The target was a Cupin type-2 domain-containing protein from Pseudomonadota.

Target sequence: MNKDYAKKKLEDKGYNNIVEVSWPENRINHEHSHSWDAEIIIIDGSIRIIVGSKEHLLKSGDEFKLEAYVEHSEYVGDSGVTFLSVRPQTSN

Starting minibinder: NKISEKELERLAKLKIEEYIEREAPSFEGDDFEFYLSAYRAVKEYIKENFELSEKEKKLFARWATEYFEEAFEKYFGRPYNPDFQ

Predicted starting complex, target first:
């Protein structure tokens, strides 16, 4: 997916703190949680996100939301993954 | 083995703090990788010693995450940054 288009999509929702994340092929992030509400848009590659017994396979253009403190694990696909991710808002 | 919610919070905090003090001097990785290692180690300790209800599992997730962020900042003198490379 085009990165500029994805960033604008998130900005249009009101997000002002958007980072780009890339992980190498076959990386495993074992079960954990975050202190913020996560929202992502996949730019390139693929990632499988496991939440409890549910599996979410995400590829370019796919979006995913997860509430703060919800445990999950992440399995990066054979070609890696690049995604945009929101972070807690910054104040001016 | 059962554990009260208050004792689960205390133990999560204690084990996170102990993990950081023990492992930070030799850890090779970014902040997020350190967090993943700490979370996994402490959760495994809790699971080996106690059986948690679904409510207690949710409380653990919150406490382990929040206490990690707090203890990380105390130890390193800077905030935990999941995007730091």
């Amino acid at each position: 997916m085009n990165k500029d288009y994805a960033k604008k999509k998130l900005e249009d929702k009101g997000y002002n703190n958007i980072v780009e994340v890339s992980w190498p092929e076959n990386r495993i992030n074992h079960e954990h949680s975050h202190s913020w509400d996560a929202e992502i848009i996949i730019i390139d590659g693929s990632i499988r996100i496991i939440v409890g017994s549910k599996e979410h396979l995400l590829k370019s253009g796919d979006e995913f939301k997860l509430e703060a403190y919800v445990e999950h694990s992440e399995y990066v696909g054979d070609s890696g993954v690049t995604f945009l991710s929101v972070r807690p808002q910054t104040s001016n | 083995n059962k554990i009260s919610e208050k004792e689960l919070e205390r133990l999560a905090k204690l084990k996170i703090e102990e993990y950081i003090e023990r492992e930070a001097p030799s850890f090779e990785g970014d902040d997020f990788e350190f967090y993943l290692s700490a979370y996994r180690a402490v959760k495994e300790y809790i699971k080996e010693n106690f059986e948690l209800s679904e409510k207690e599992k949710k409380l653990f997730a919150r406490w382990a995450t929040e206490y990690f962020e707090e203890a990380f900042e105390k130890y390193f003198g800077r905030p935990y940054n999941p995007d730091f490379q």

Every structure and every shift in binding here was predicted, not measured.

## Mutant 1: E33K, K43R, E69D

In the starting binder, Glu33 formed a salt bridge with target Arg27, Lys43 paired with target Glu31 and Glu71, and Glu69 hydrogen-bonded to target Ser35. If these changes went ahead, the prediction said, the starting design would be by far the better binder, so it remained the working design. Asp69 kept its bond, but Arg43 bridged only to target Glu71, and Lys33 lost its partner, perhaps through charge repulsion.

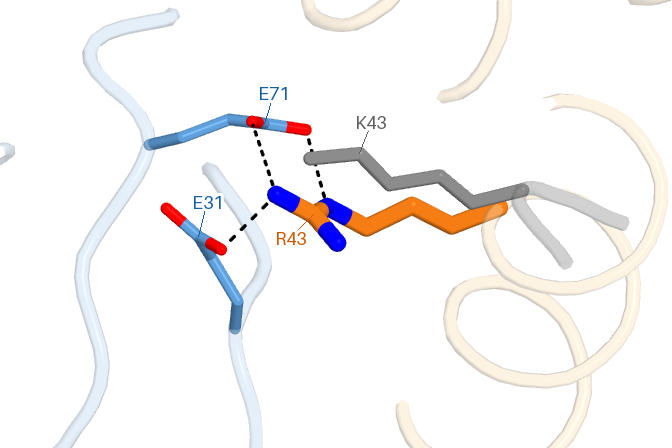
K43R beside target Glu31 and Glu71, with the old side chain gray, the new one orange and target residues blue. Each close-up shows one of several predicted models, with close polar atoms joined by dashes; the discussion ignores those that don't recur across predictions.

## Mutant 2: E56Q

Glu56, on the binder's third helix, had no lasting contact with the target. In the E56Q mutant, predicted recognition was intact. Gln56 found no partner either, suggesting that this charge mattered little. The change was not kept.

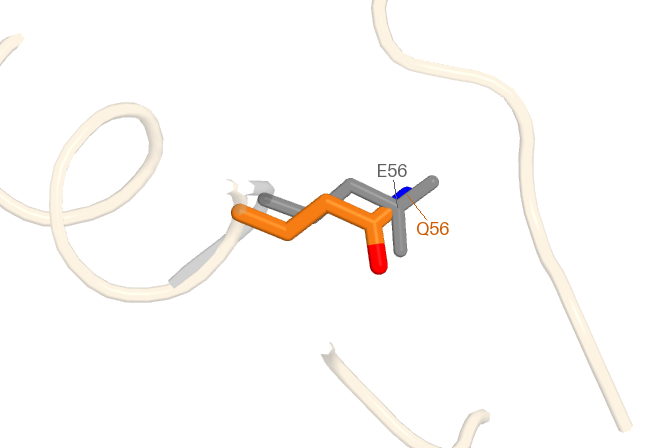
E56Q, with no target residue close enough to draw.

## Mutant 3: Y35K, T65Y, D83W

Binder Tyr35 and Thr65 both hydrogen-bonded to target Ser33, while binder Asp83 touched target Val19 and paired with Arg87. With these changes, the modelled binder held the target far less firmly. It could not be placed reliably, so the loss of those polar bonds was only a possible cause.

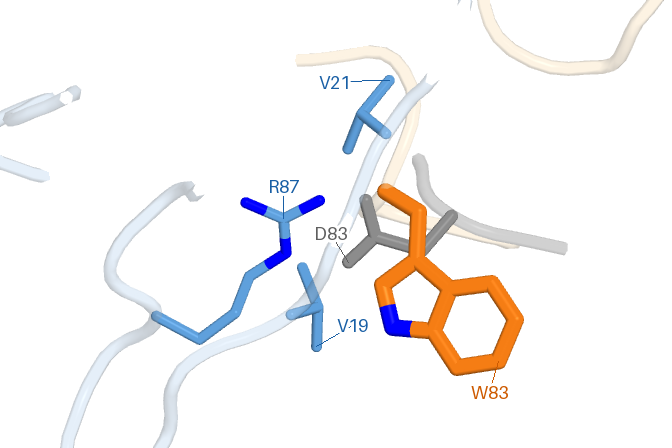
D83W near target Val19, Val21 and Arg87.

## Mutant 4: T65Y

Next came T65Y alone. Besides bonding to target Ser33, the threonine rested against the target's His34, Ser35 and Tyr69. Through this one change, computed affinity fell steeply. Tyr65 still touched target Ser35 and Tyr69, but its hydrogen bond was gone, and binder Ala61, Glu66 and Glu69 lost contacts too. The large ring probably pushed the third helix away from the target's loops.

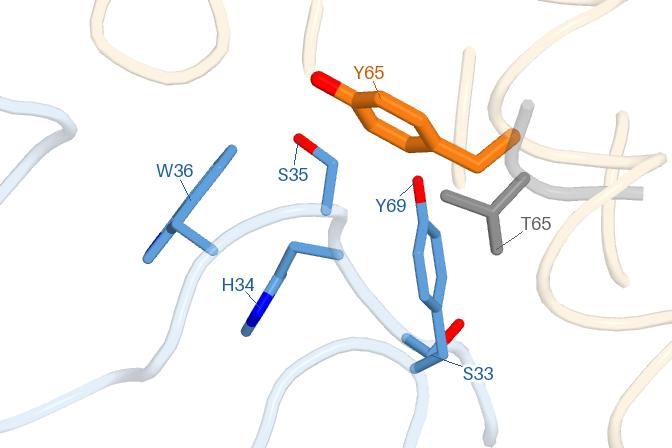
T65Y among target Ser33, His34, Ser35 and Tyr69.

## Mutant 5: F32V

Phe32, on the binder's second helix, nestled among target Trp23, Asn29, His32 and His34. With F32V installed, the design proved a far inferior binder in the prediction. Valine reached only target Trp23, probably being too short to cover the same surface, and binder Arg40 lost its hydrogen bond to target His30. New contacts, including a salt bridge from binder Asp30 to target Arg27, did not compensate.

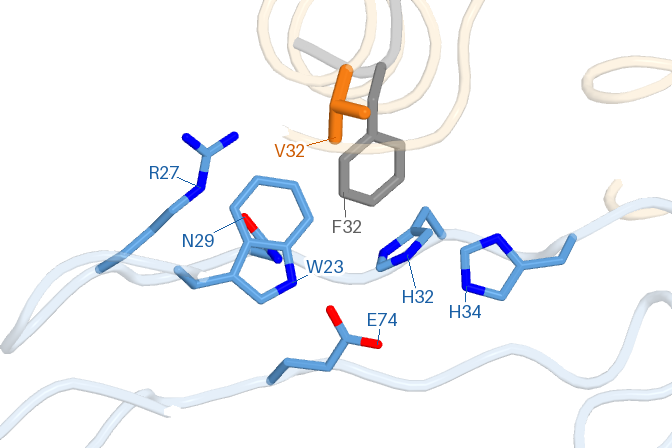
F32V facing target Trp23, Asn29, His32 and His34.

## Mutant 6: L36N, R40Y, K43F

Further along that helix, Leu36 lay against target Asn29 and His32, Arg40 bonded to target His30, and Lys43 bridged target Glu31 and Glu71. The computed mutant looked like a much worse binder than the working design. No trustworthy complex emerged. Putting phenylalanine beside acidic groups, or making position 36 polar, could each have contributed.

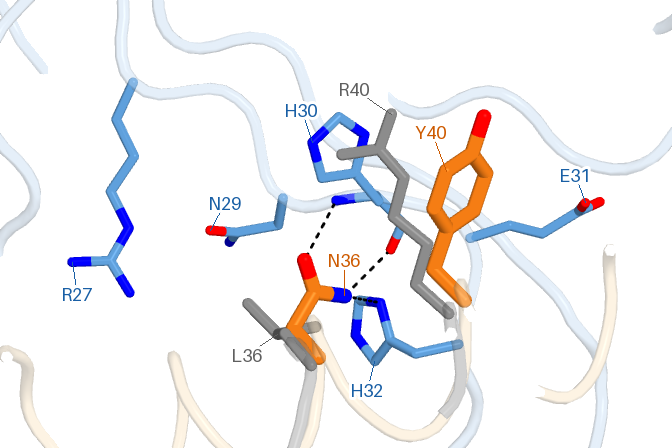
L36N and R40Y near target Asn29, His30 and His32.

## Mutant 7: E69F

Binder Glu69 hydrogen-bonded to target Ser35. If E69F went ahead, the working design was expected to remain much the better binder. Phe69 leaned on that serine but could not replace the bond, and binder Thr65 lost touch with target His34. The serine's hydroxyl seemed to call for a polar partner.

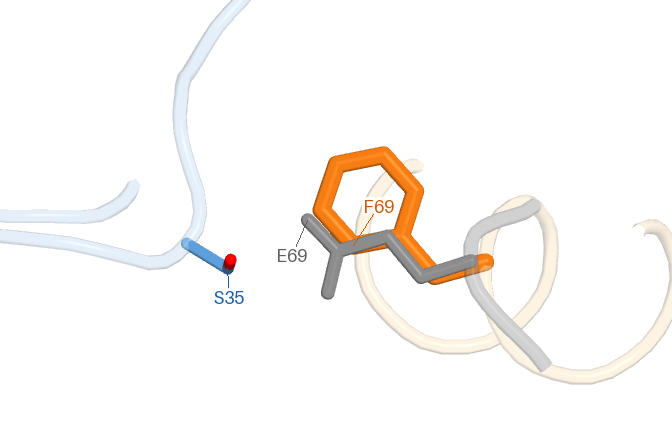
E69F next to target Ser35.

## Mutant 8: F32P

Here proline replaced the binder ring that met target Trp23, Asn29, His32 and His34. In this mutant, predicted recognition was far poorer, and no dependable binding arrangement was found. Proline lacks both an aromatic face and a backbone amide hydrogen, so it may have emptied the site and disturbed the helix.

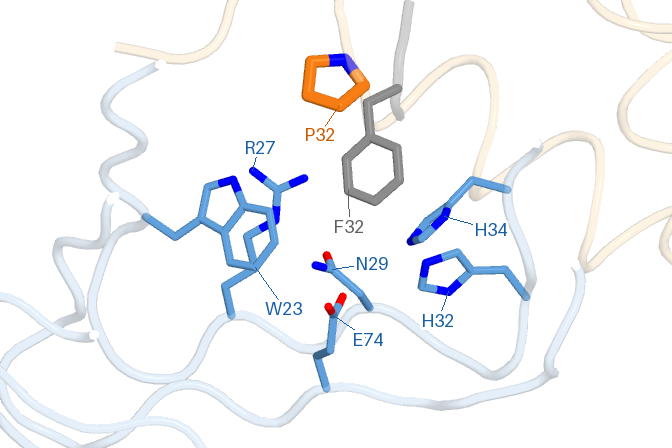
F32P with target Trp23, Asn29, His32 and His34.

## Mutant 9: F32D

Aspartate then took the same ring's place beside the target's tryptophan and histidines. With F32D, the binder was predicted to hold the target far less firmly. Its position was uncertain, but a short, charged group that prefers water would plausibly suit this aromatic patch poorly.

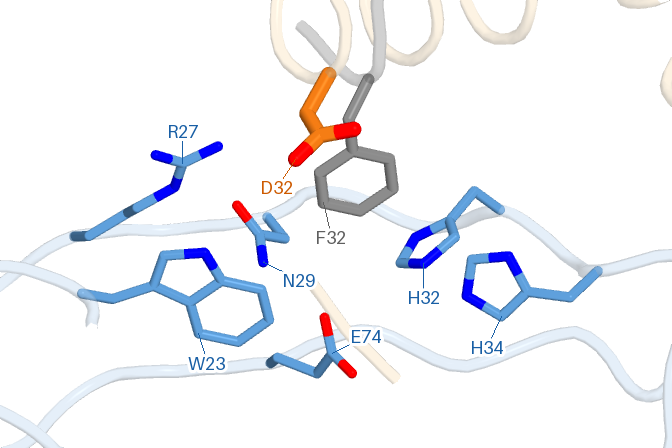
F32D with target Trp23, Asn29, His32 and His34.

## Mutant 10: F32E, L36I, T65S

Binder Phe32 and Leu36 shared target Asn29 and His32, while binder Thr65 bonded to target Ser33. Through these changes, predicted affinity dropped sharply. Glu32 traded the aromatic patch for a salt bridge with target Arg27, Ile36 added target His30 to leucine's contacts, and Ser65 merely grazed target Ser35 and Tyr69. Lost packing at 32 and 65 was a likely cause, though no change was isolated.

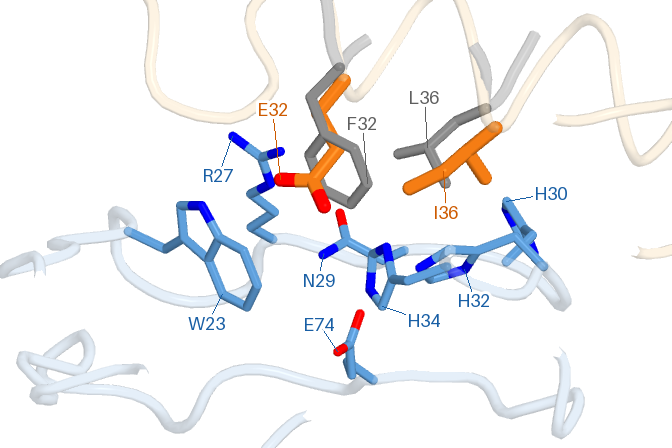
F32E and L36I near target Trp23, Arg27, Asn29 and His32.

## Mutant 11: Y35H

The working design was still the original, whose Tyr35 lay against target His32 and hydrogen-bonded to the backbone of target Ser33. With Y35H installed, the design came out as a superior binder in the prediction, and it became the working design. The smaller histidine kept the backbone bond but gained no contact of its own, so its contacts did not explain the improvement.

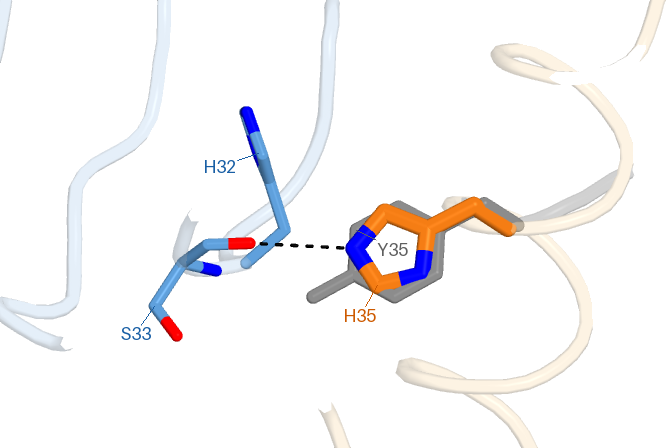
Y35H beside target His32 and Ser33.

## Mutant 12: L36D, A61V, R62K

Binder Leu36 touched target Asn29 and His32. On the third helix, Ala61 sat against target Glu71, with a backbone hydrogen bond to target Ser33, and Arg62 rested on target Tyr69. The modelled mutant looked like a far worse binder than the working design, and had no reliable placement. Burying a charge at 36 or crowding position 61 might have been responsible.

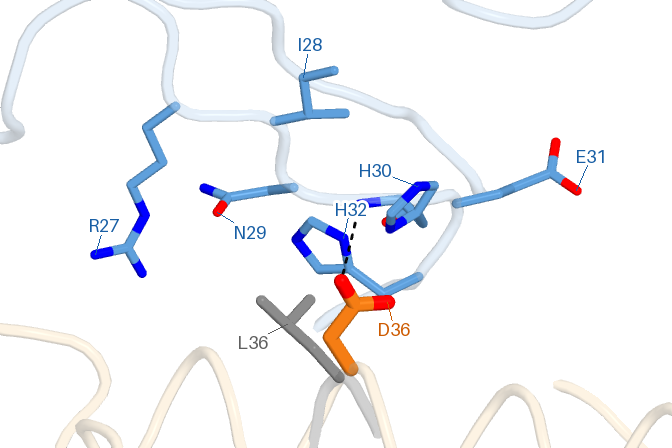
L36D near target Asn29, His30 and His32.

## Mutant 13: I20V

Ile20, on the binder's first helix, made no persistent target contact. If I20V went ahead, the prediction said, the working design would be roughly matched. Valine also stayed out of the interface, which probably made the lost carbon unimportant. Isoleucine was retained.

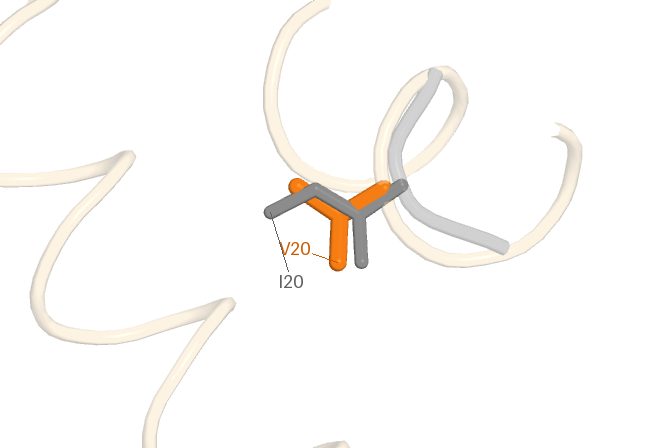
I20V, with no target residue near enough to show.

## Mutant 14: E33Y, L36I, R62L

Binder Glu33 paired with target Arg27, Leu36 met target Asn29 and His32, and Arg62 met target Tyr69. In this mutant, computed recognition was much poorer. Ile36 and Leu62 kept their partners, but Tyr33 only brushed the target, and binder Phe32 lost target Asn29. The missing salt bridge at 33 was a suspect, as in the first mutant, although binder Asp30 now paired with the arginine.

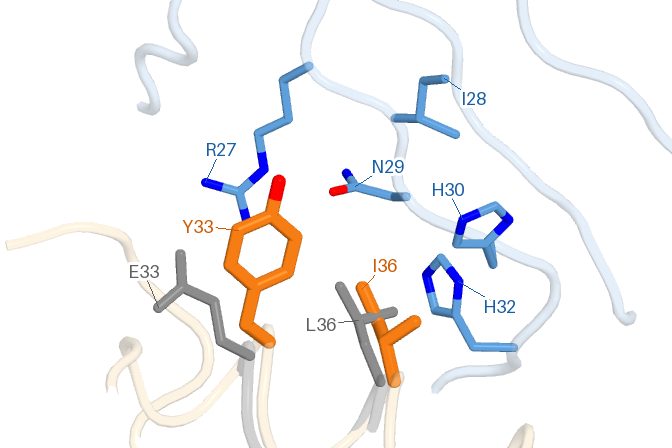
L36I and E33Y near target Arg27, Asn29 and His32.

## Mutant 15: I16M, E33D, E66D

Binder Ile16 had no regular target partner, Glu33 paired with target Arg27, and Glu66 touched and hydrogen-bonded to target Tyr69. With these changes, the modelled binder held the target more firmly, and all three joined the working design. Both aspartates preserved the old contacts, and Met16 made none. Shorter acids may give up less freedom on binding, but no single change could be credited.

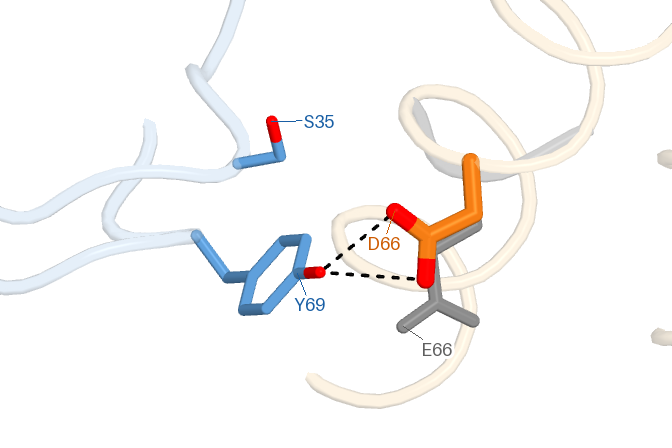
E66D beside target Ser35 and Tyr69.

## Mutant 16: H35Y

Binder His35 now touched target His32 and bonded to the backbone of target Ser33. Through H35Y the original residue returned, and predicted affinity held about steady. Tyrosine made the same contacts, though binder Ala61 lost its backbone bond to target Ser33. Histidine's earlier advantage may have depended on the surrounding sequence. The working design kept it.

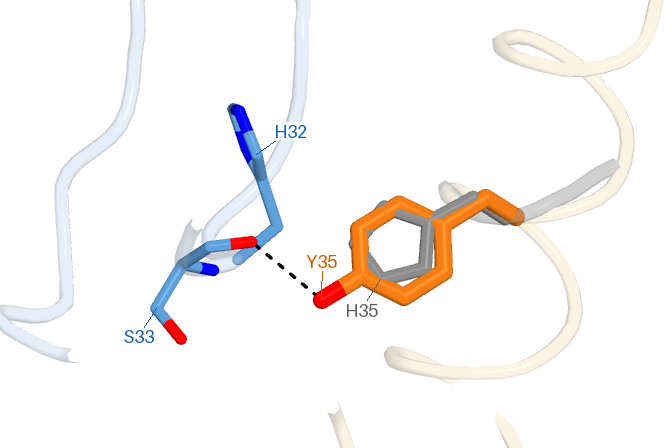
H35Y beside target His32 and Ser33.

## Mutant 17: Y39I, A61I, D66L

Binder Tyr39 lay against target Glu31 and His32 and hydrogen-bonded to target Glu71. Binder Ala61 also touched Glu71, and Asp66 bonded to target Tyr69. With these changes installed, the design was predicted to be a far inferior binder. No credible complex resulted, perhaps because these greasy side chains could not hydrogen-bond, or because isoleucine crowded position 61.

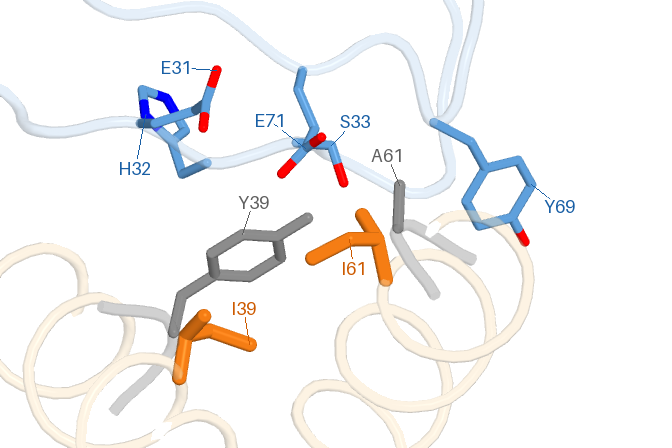
A61I and Y39I near target Glu31, His32, Ser33 and Glu71.

## What the predictions favored

The best design carried I16M, E33D, Y35H and E66D, and was predicted to bind far better than the starting one.

Final sequence: NKISEKELERLAKLKMEEYIEREAPSFEGDDFDFHLSAYRAVKEYIKENFELSEKEKKLFARWATDYFEEAFEKYFGRPYNPDFQ

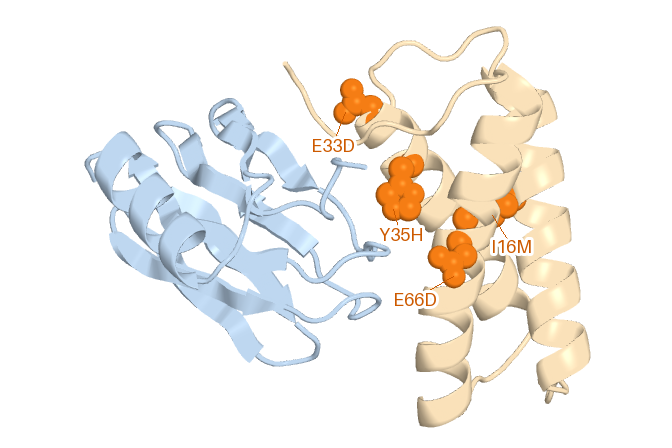
The final complex, with the target pale blue, the binder pale orange and the changed side chains as orange spheres.

On the binder's second helix, the predictions favored phenylalanine at 32 against target Trp23, His32 and His34, and histidine or tyrosine at 35 for the backbone of target Ser33. Combined changes suggested, less certainly, an acid at 33 for target Arg27, leucine at 36, arginine at 40 for target His30, and Tyr39 and Lys43 for target Glu31 and Glu71.

On the third helix, they favored compact, hydrogen-bonding Thr65 and an acid at 69 for target Ser35, probably along with small Ala61 and an acid at 66 for target Tyr69. Beyond it, binder Pro82 and Asp83 met target Trp36 and Arg87, though neither was tested alone.

The clearest things to avoid, by these predictions, were removing the ring at 32, putting a bulky ring at 65, and trading the hydrogen bond at 69 for a hydrophobic contact. The changes they favored were modest ones that preserved the existing hydrogen bonds and salt bridges.